Antibody variants against a methylated-DNA methyltransferase DNA-binding domain protein

The target is the methylated-DNA-[protein]-cysteine S-methyltransferase DNA binding domain-containing protein from Acidobacteriota.

Target sequence: MSWDPVYRLVKQIPRGRVLTYGALARALRLQGGARSAGRAMAASPSGKGIPWHRVVGDRGRILIREPYASLQRKLLESEGVAVVGHQVDLAQHLWNPPHKSTRRKKKKSSRPS

Starting antibody Fv, with heavy (H:) and light (L:) chains each numbered sequentially: VH: QVQLQESGPGLVKPSETLSLTCTVSGFSVSGAFWHWVRQAPGKGLEWLGVIYGDIELYYNTPFTSRLTISVDTSKNQFSLKLSSVTAADTAVYYCARDNSRYFDHWGQGTLVTVSS VL: EIVLTQSPDFQSVTPKEKVTITCRASQSVENYLHWYQQKPDQSPKLLIKHASTLASGIPSRFSGSGSGTDFTLTINSLEAEDAATYYCQQSYSVPFTFGQGTKLEIK

In silico complex, binder last:
Amino acid sequence: MSWDPVYRLVKQIPRGRVLTYGALARALRLQGGARSAGRAMAASPSGKGIPWHRVVGDRGRILIREPYASLQRKLLESEGVAVVGHQVDLAQHLWNPPHKSTRRKKKKSSRPS
Amino acid sequence: QVQLQESGPGLVKPSETLSLTCTVSGFSVSGAFWHWVRQAPGKGLEWLGVIYGDIELYYNTPFTSRLTISVDTSKNQFSLKLSSVTAADTAVYYCARDNSRYFDHWGQGTLVTVSS
Amino acid sequence: EIVLTQSPDFQSVTPKEKVTITCRASQSVENYLHWYQQKPDQSPKLLIKHASTLASGIPSRFSGSGSGTDFTLTINSLEAEDAATYYCQQSYSVPFTFGQGTKLEIK
Repeated sequence: MSWDPVYRLVKQIPRGRVLTYGALARALRLQGGARSAGRAMAASPSGKGIPWHRVVGDRGRILIREPYASLQRKLLESEGVAVVGHQVDLAQHLWNPPHKSTRRKKKKSSRPS
Repeated sequence: QVQLQESGPGLVKPSETLSLTCTVSGFSVSGAFWHWVRQAPGKGLEWLGVIYGDIELYYNTPFTSRLTISVDTSKNQFSLKLSSVTAADTAVYYCARDNSRYFDHWGQGTLVTVSS
Repeated sequence: EIVLTQSPDFQSVTPKEKVTITCRASQSVENYLHWYQQKPDQSPKLLIKHASTLASGIPSRFSGSGSGTDFTLTINSLEAEDAATYYCQQSYSVPFTFGQGTKLEIK
């Protein structure tokens, strides 16, 4: 059982952006949904550059327990992502995973939002 | 191979500061969780606190006013300072690496005796 | 703070016998319960991670079971080298805590 596909996608999340556990699970069609994405983040190996802190809960909530909740807040804030009352503003910081056509992704996205 | 080794004075006088260093080889201190655990002679294990890279995370409640854990990335080391020590702080001190919420590597331990 | 209570505190055992050590948590720790072996004058060594997963290089005679509040470490056929003190440890919530230890001696 390997979480490698999850970690490869999470590594693509840009600095200053976040993805939700649900969105991560949907993008990879994880059996077990957001819960499986949460297990993959909790199991992430140390020292591999996996930005697990960029994965948040529904509505931008910090769902993990201490000491990891405080760490996630600090890492996000160091990237310019404000955490107010345990939540990240998804309207400002939500990242959309890349589609099959990656050429538009290499150029600035022109998505209306 | 990841290896951890504690170093520091084995004898500290009461009211002074206990200071220890954990030297890490085979792995960067950056981007990982580092812990201190101690064991008084003939007693069980007591968790002291954790840091992530150079970010302080949590100190166990009895130690919040006396304990500092810090990192020197240039030397690939992390350190413990425990102020205002008493005989109750006499223990073997271990540094440990957290991997997925368990301690997969431990230092060999260093005895610190608090005595006049 | 989550208290971990081990049983027994000590046990004198005969080689090749089955040994069972229990760890009870004062509240659920899910599967964030780990087992360590410590021989005299040595640092702890990880045996079982996440309740039931054998750590790398650990003999298959060791196994772990349980979830929530009740956990068991089993040594199926005790070897003389297994004389040690065994600790459970939870990482569900801070502060992380250890059980008081179970000392195994060889008869």

All structures and effects on binding described here are computed predictions, not measurements.

Step 1. H:F33 rests against target Y68 and L71, while L:Y92 lies against target R65 and hydrogen-bonds to it through the backbone. What does H:F33D + L:Y92Q do? Prediction: The modelled interface deteriorates sharply, and the starting design remains the running best. No reliable pose emerges. Placing a charge against a hydrophobic patch is a plausible cause, though the two substitutions cannot be separated.

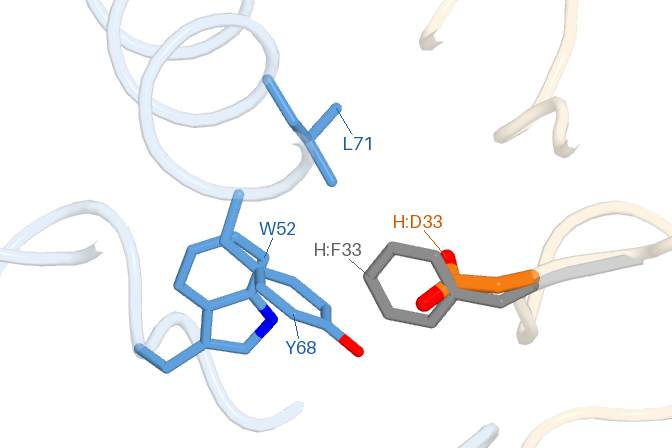
H:F33D is overlaid on the earlier design's pose near target W52, Y68 and L71, with the old side chain gray, the new one orange and target residues blue. Dashes in these pictures mark polar contacts in a single prediction; only those that persist from model to model count as bonds in the text.

Step 2. H:Y52 contacts target L71, and L:S93 grazes target E66. How does H:Y52L + L:S93K fare? Prediction: It underperforms badly in silico, with no dependable placement on the target. Leucine may lack the ring's reach, or lysine may be repelled by nearby target R65.

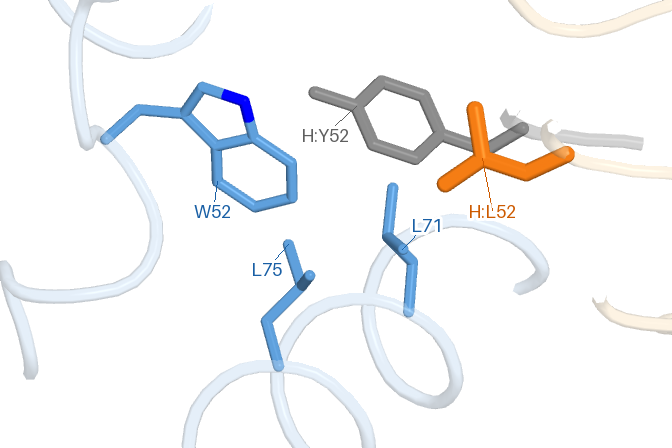
H:Y52L is shown with target W52, L71 and L75.

Step 3. H:R101 leans on target Y68, close to the like-charged R65, and L:Y32 brushes target A42 and R65. What follows from H:R101W + L:Y32F? Prediction: Predicted binding is greatly reduced, and the pose is uncertain. Any relief of charge repulsion may be outweighed by the rigid bulk of tryptophan or the missing tyrosine hydroxyl.

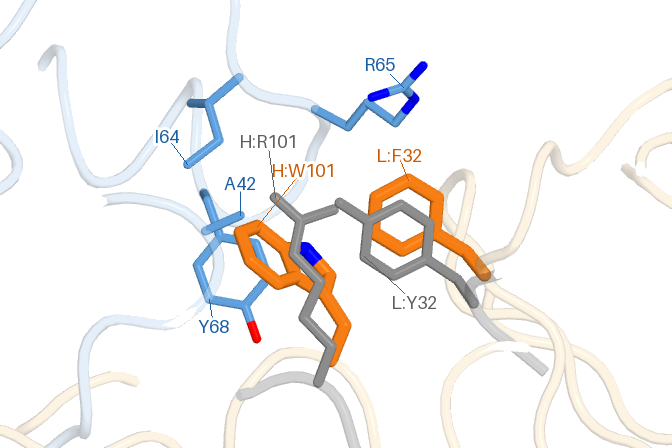
H:R101W + L:Y32F is shown with target A42, I64, R65 and Y68.

Step 4. H:Y52 and H:L57 both meet target L71, and H:L57 also touches target P67. What is the effect of H:Y52I + H:L57M? Prediction: The pair is predicted to impair binding severely, leaving no trustworthy contacts to inspect. Together with step 2, this suggests a need for the H:Y52 ring, although neither step changes it alone.

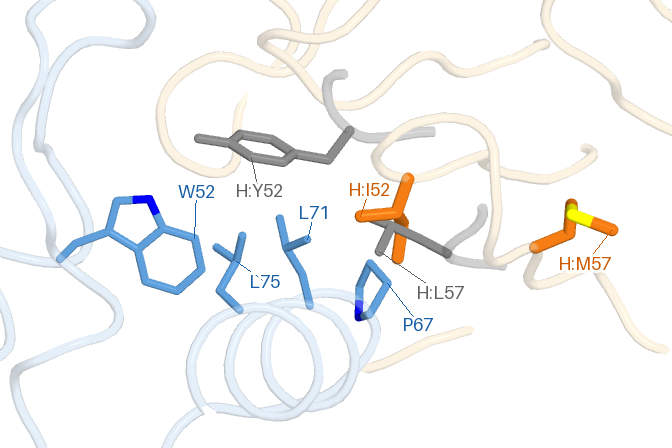
H:Y52I + H:L57M appears beside target W52, P67, L71 and L75.

Step 5. The backbone of H:E56 hydrogen-bonds to target K74, and L:V94 sits against target E66 and P67. What happens with H:E56Q + L:V94Y? Prediction: The modelled interface deteriorates greatly, and no convincing pose forms. Tyrosine may be too large for the space beside target E66, and losing a negative charge near K74 could add to the cost.

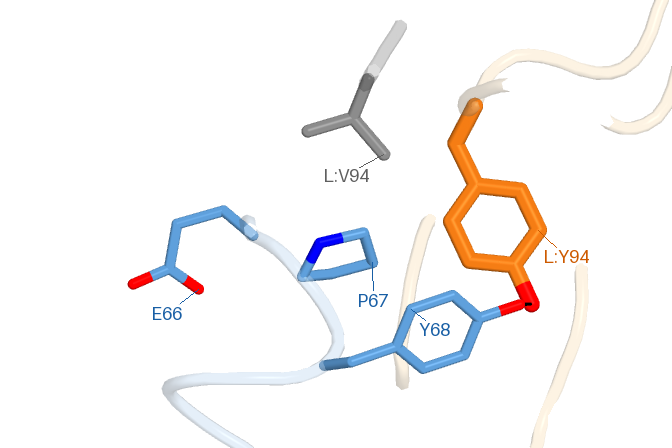
L:V94Y is shown with target E66, P67 and Y68.

Step 6. L:Y92 holds target R65, whereas L:S93 scarcely reaches target E66. How does L:Y92F + L:S93T compare? Prediction: Predicted binding is essentially unchanged, so the starting design stays. L:F92 keeps both the packing and the backbone bond, suggesting that the hydroxyl is dispensable, and L:T93 has no stable partner. Elsewhere, the heavy chain gains hydrogen bonds to target S44 and S46 and a contact with L75, but loses a bond to G47.

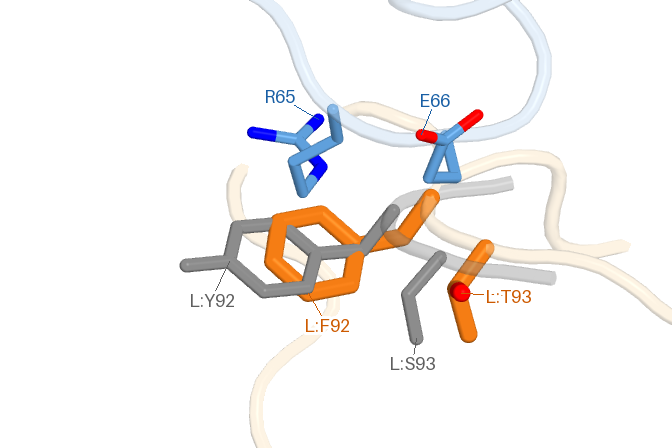
L:Y92F + L:S93T appears beside target R65 and E66.

Step 7. H:F33 covers target Y68 and L71, and L:V94 meets target E66 and P67. What does H:F33L + L:V94A do? Prediction: The modelled interface improves greatly, making this the running best. H:L33 keeps both contacts, while L:A94 rests on target E66 and forms a backbone-to-backbone hydrogen bond with it. H:Y58, H:D98 and H:N99 gain contacts with target E66, Y68 and S46, respectively, though H:I55 leaves target L71. Smaller nonpolar side chains probably allow a closer fit, but neither substitution can be credited alone.

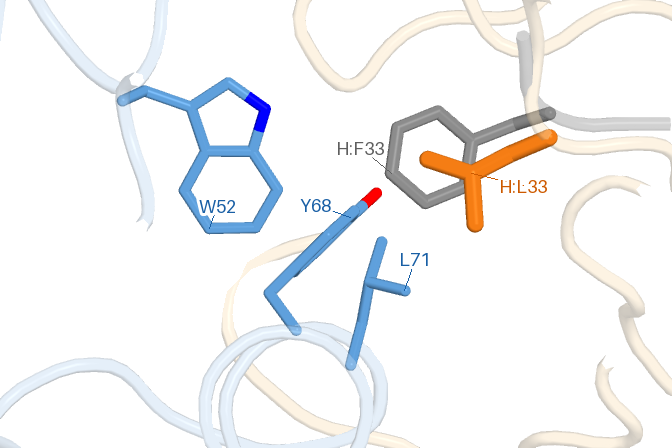
H:F33L is shown with target W52, Y68 and L71.

Step 8. H:N99 now hydrogen-bonds to the backbone and side chain of target S46, and L:Y92 both touches and hydrogen-bonds to target R65. What comes of H:N99S + L:Y92N? Prediction: The variant performs about equally in silico and is not carried forward. H:S99 only skims target P45 and S46, but L:N92 hydrogen-bonds to target R65, which also gains a salt bridge from L:E30. The gains and losses may cancel.

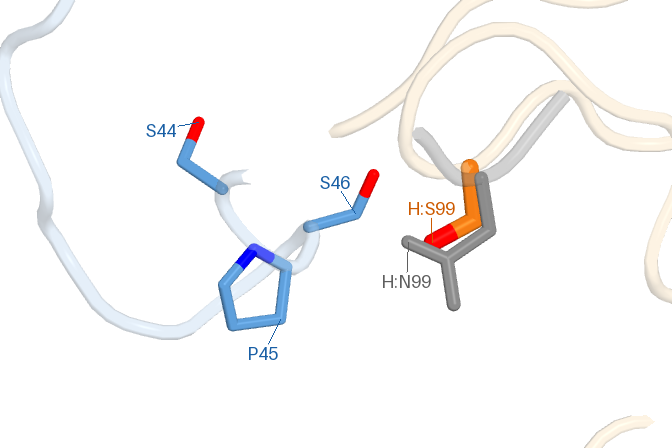
H:N99S appears beside target S44, P45 and S46.

Step 9. H:Y58 lies against target E66, and H:R101 against target A42 and Y68. How does H:Y58G + H:R101G fare? Prediction: Predicted binding is sharply reduced. H:G58 makes no lasting contact, and H:G101 offers only a backbone bond to target Y68. H:N99 also loses its bonds to target S46. Lost packing and more flexible loops probably outweigh the new contacts that H:S100 and L:Y32 make.

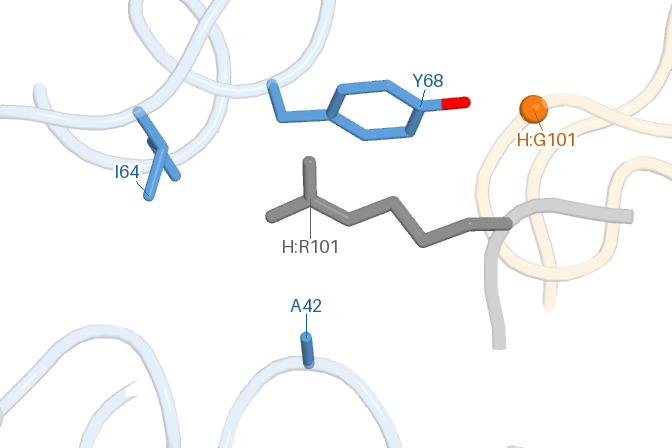
H:R101G is shown with target A42, I64 and Y68.

Step 10. H:S100 touches target A43 and hydrogen-bonds to the backbone of A43 and S44, while L:E30 has no steady partner. What follows from H:S100G + L:E30D? Prediction: The pair outperforms the running best in silico and replaces it. H:G100 only brushes target A42 to S44, but L:D30 forms salt bridges with target R35 and R39, and L:N31 settles against R39. These gains plausibly outweigh the lost serine bonds and a lost bond between H:N99 and target S46.

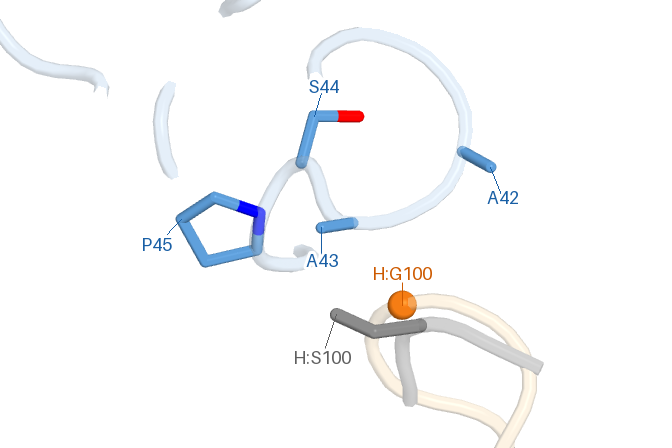
H:S100G appears beside target A42, A43, S44 and P45.

Step 11. H:L33 contacts target Y68 and L71, and H:G100 lightly touches target A42 to S44. What is the effect of H:L33I + H:G100M? Prediction: The modelled interface deteriorates. H:I33 keeps the same partners and H:M100 reaches target W52 and Y68, yet H:F27 loses target S46 and L:N31 loses target R39. Making room for methionine may displace these residues, although isoleucine's branching could also matter.

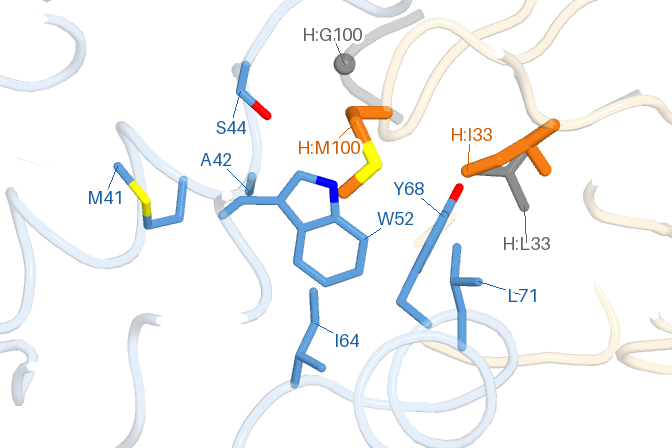
H:L33I + H:G100M is shown with target M41, A42, S44, W52, I64, Y68 and L71.

Step 12. H:Y58 rests on target E66, and L:F96 on target P67 and Y68. What happens with H:Y58V + L:F96E? Prediction: These substitutions are predicted to impair binding. H:V58 touches target P67 instead, L:E96 hydrogen-bonds to target Y68, and H:D98 loses its packing there. A polar bond seems a poor exchange for aromatic cover over this largely nonpolar patch.

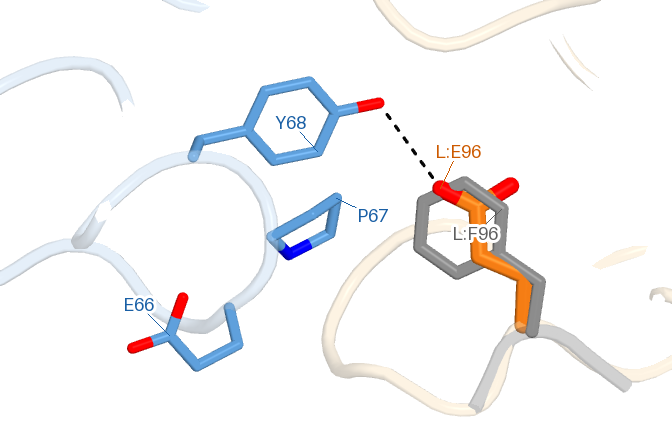
L:F96E appears beside target E66, P67 and Y68.

Step 13. H:Y102 has no consistent target contact, while L:Y92 lies along target R65 and hydrogen-bonds to it. What does H:Y102A + L:Y92E do? Prediction: Predicted binding is improved, and both substitutions join the running best. L:E92 forms a salt bridge with target R65 and L:H50 gains target A42, though H:D98 loses its packing against target Y68. Charge pairing is the likeliest explanation, but an indirect effect of H:A102 cannot be excluded.

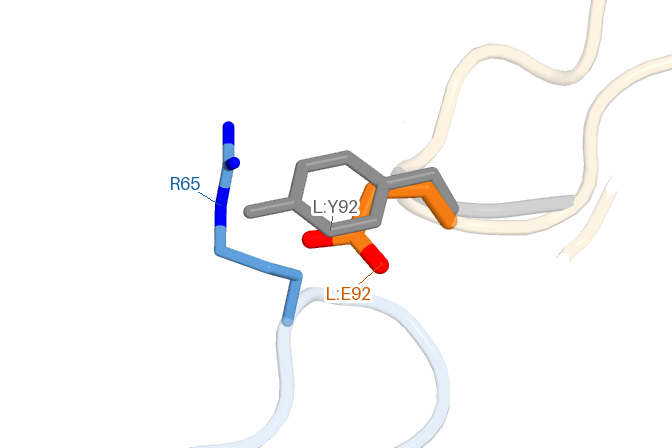
L:Y92E is shown with target R65.

Step 14. H:F27 sits against target S46 and G47, and H:G100 grazes target A42 to S44. How does H:F27Y + H:G100R compare? Prediction: It underperforms by a wide margin in silico. H:Y27 hydrogen-bonds to the backbone of target G47, and H:R100 lies along target A43 to P45. However, H:R101 and L:H50 leave target A42, and L:D30 loses its bridge to target R39. The long arginine may push the antibody away from that helix.

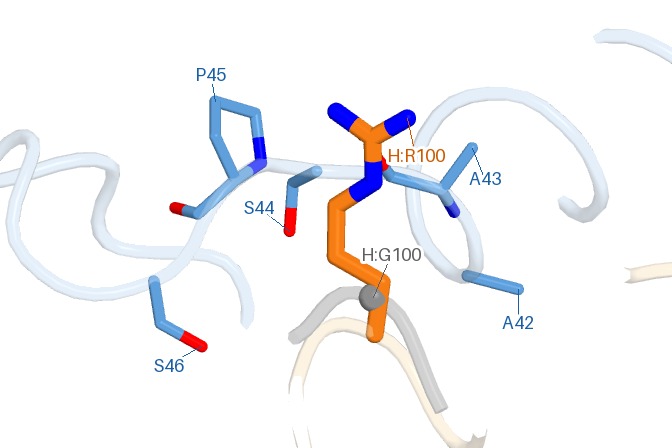
H:G100R appears beside target A42, A43, S44, P45 and S46.

Step 15. H:G100 makes only glancing contact with target A42 to S44, and L:N31 leans on target R39. What comes of H:G100N + L:N31D? Prediction: The modelled interface deteriorates steeply. H:N100 hydrogen-bonds to the backbone of target A43 and S44, and other heavy-chain contacts appear. Yet L:D31 hardly reaches target R39, L:D30 loses its bridge to it, and L:H50 leaves target A43. As with serine, methionine and arginine, a side chain at H:100 may hinder the light chain's approach, though L:D31 could share the blame.

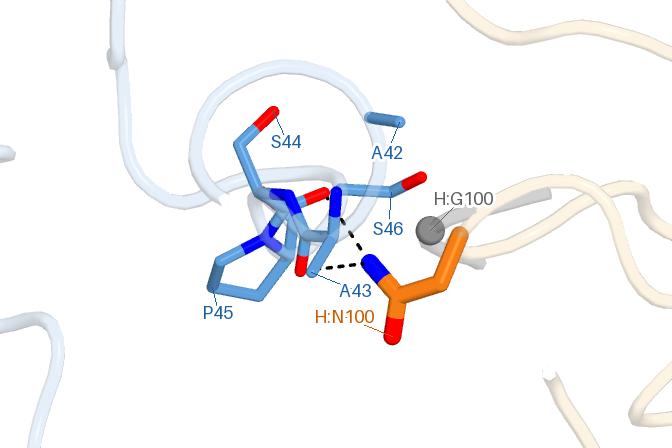
H:G100N is shown with target A42, A43, S44, P45 and S46.

The overall best is the design from step 13, which carries H:F33L + H:S100G + H:Y102A + L:E30D + L:Y92E + L:V94A. It far outperforms the starting design in silico, and its interface is modelled with confidence.

Final sequence: VH: QVQLQESGPGLVKPSETLSLTCTVSGFSVSGALWHWVRQAPGKGLEWLGVIYGDIELYYNTPFTSRLTISVDTSKNQFSLKLSSVTAADTAVYYCARDNGRAFDHWGQGTLVTVSS VL: EIVLTQSPDFQSVTPKEKVTITCRASQSVDNYLHWYQQKPDQSPKLLIKHASTLASGIPSRFSGSGSGTDFTLTINSLEAEDAATYYCQQSESAPFTFGQGTKLEIK

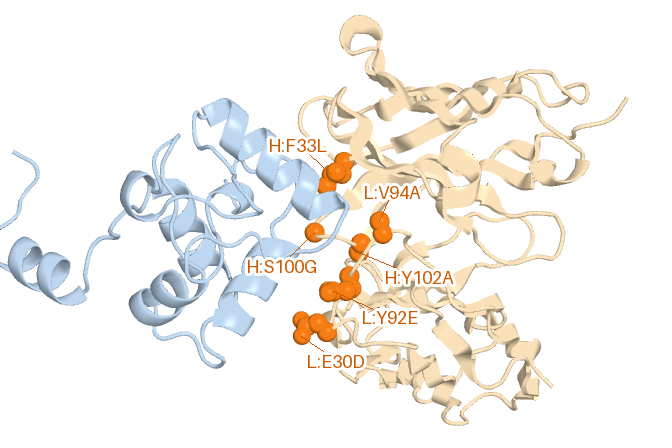
The whole final complex is shown with the target pale blue, the binder pale orange and side chains that differ from the start as orange spheres.

The predictions favor a nonpolar core over target P67, Y68, L71 and L75, supplied by aliphatic H:L33, H:V50 and H:L57 and aromatic H:Y52 and L:F96. Beside it, small L:A94 bonds to the backbone of target E66, H:Y58 rests on the same residue, and the long side chain of H:R101 spans target A42 and Y68. Around this core, they favor acidic partners for the target's arginines: L:D30 for R35 and R39, and L:E92 for R65. Polar H:D98 and H:N99 hydrogen-bond to target S46, with H:F27 alongside, and glycine is the preferred residue at H:100.

Because substitutions come in pairs, the cautions are inferences. The predictions argue against acids at H:33 or L:96, bulk at H:100 or L:94, removing the rings at H:52 or H:58, and replacing H:R101 with glycine or tryptophan. An extra acid near an arginine is no guarantee of improvement, as the L:D31 variant shows, and a new local contact appears worthwhile only when it outweighs what is lost elsewhere.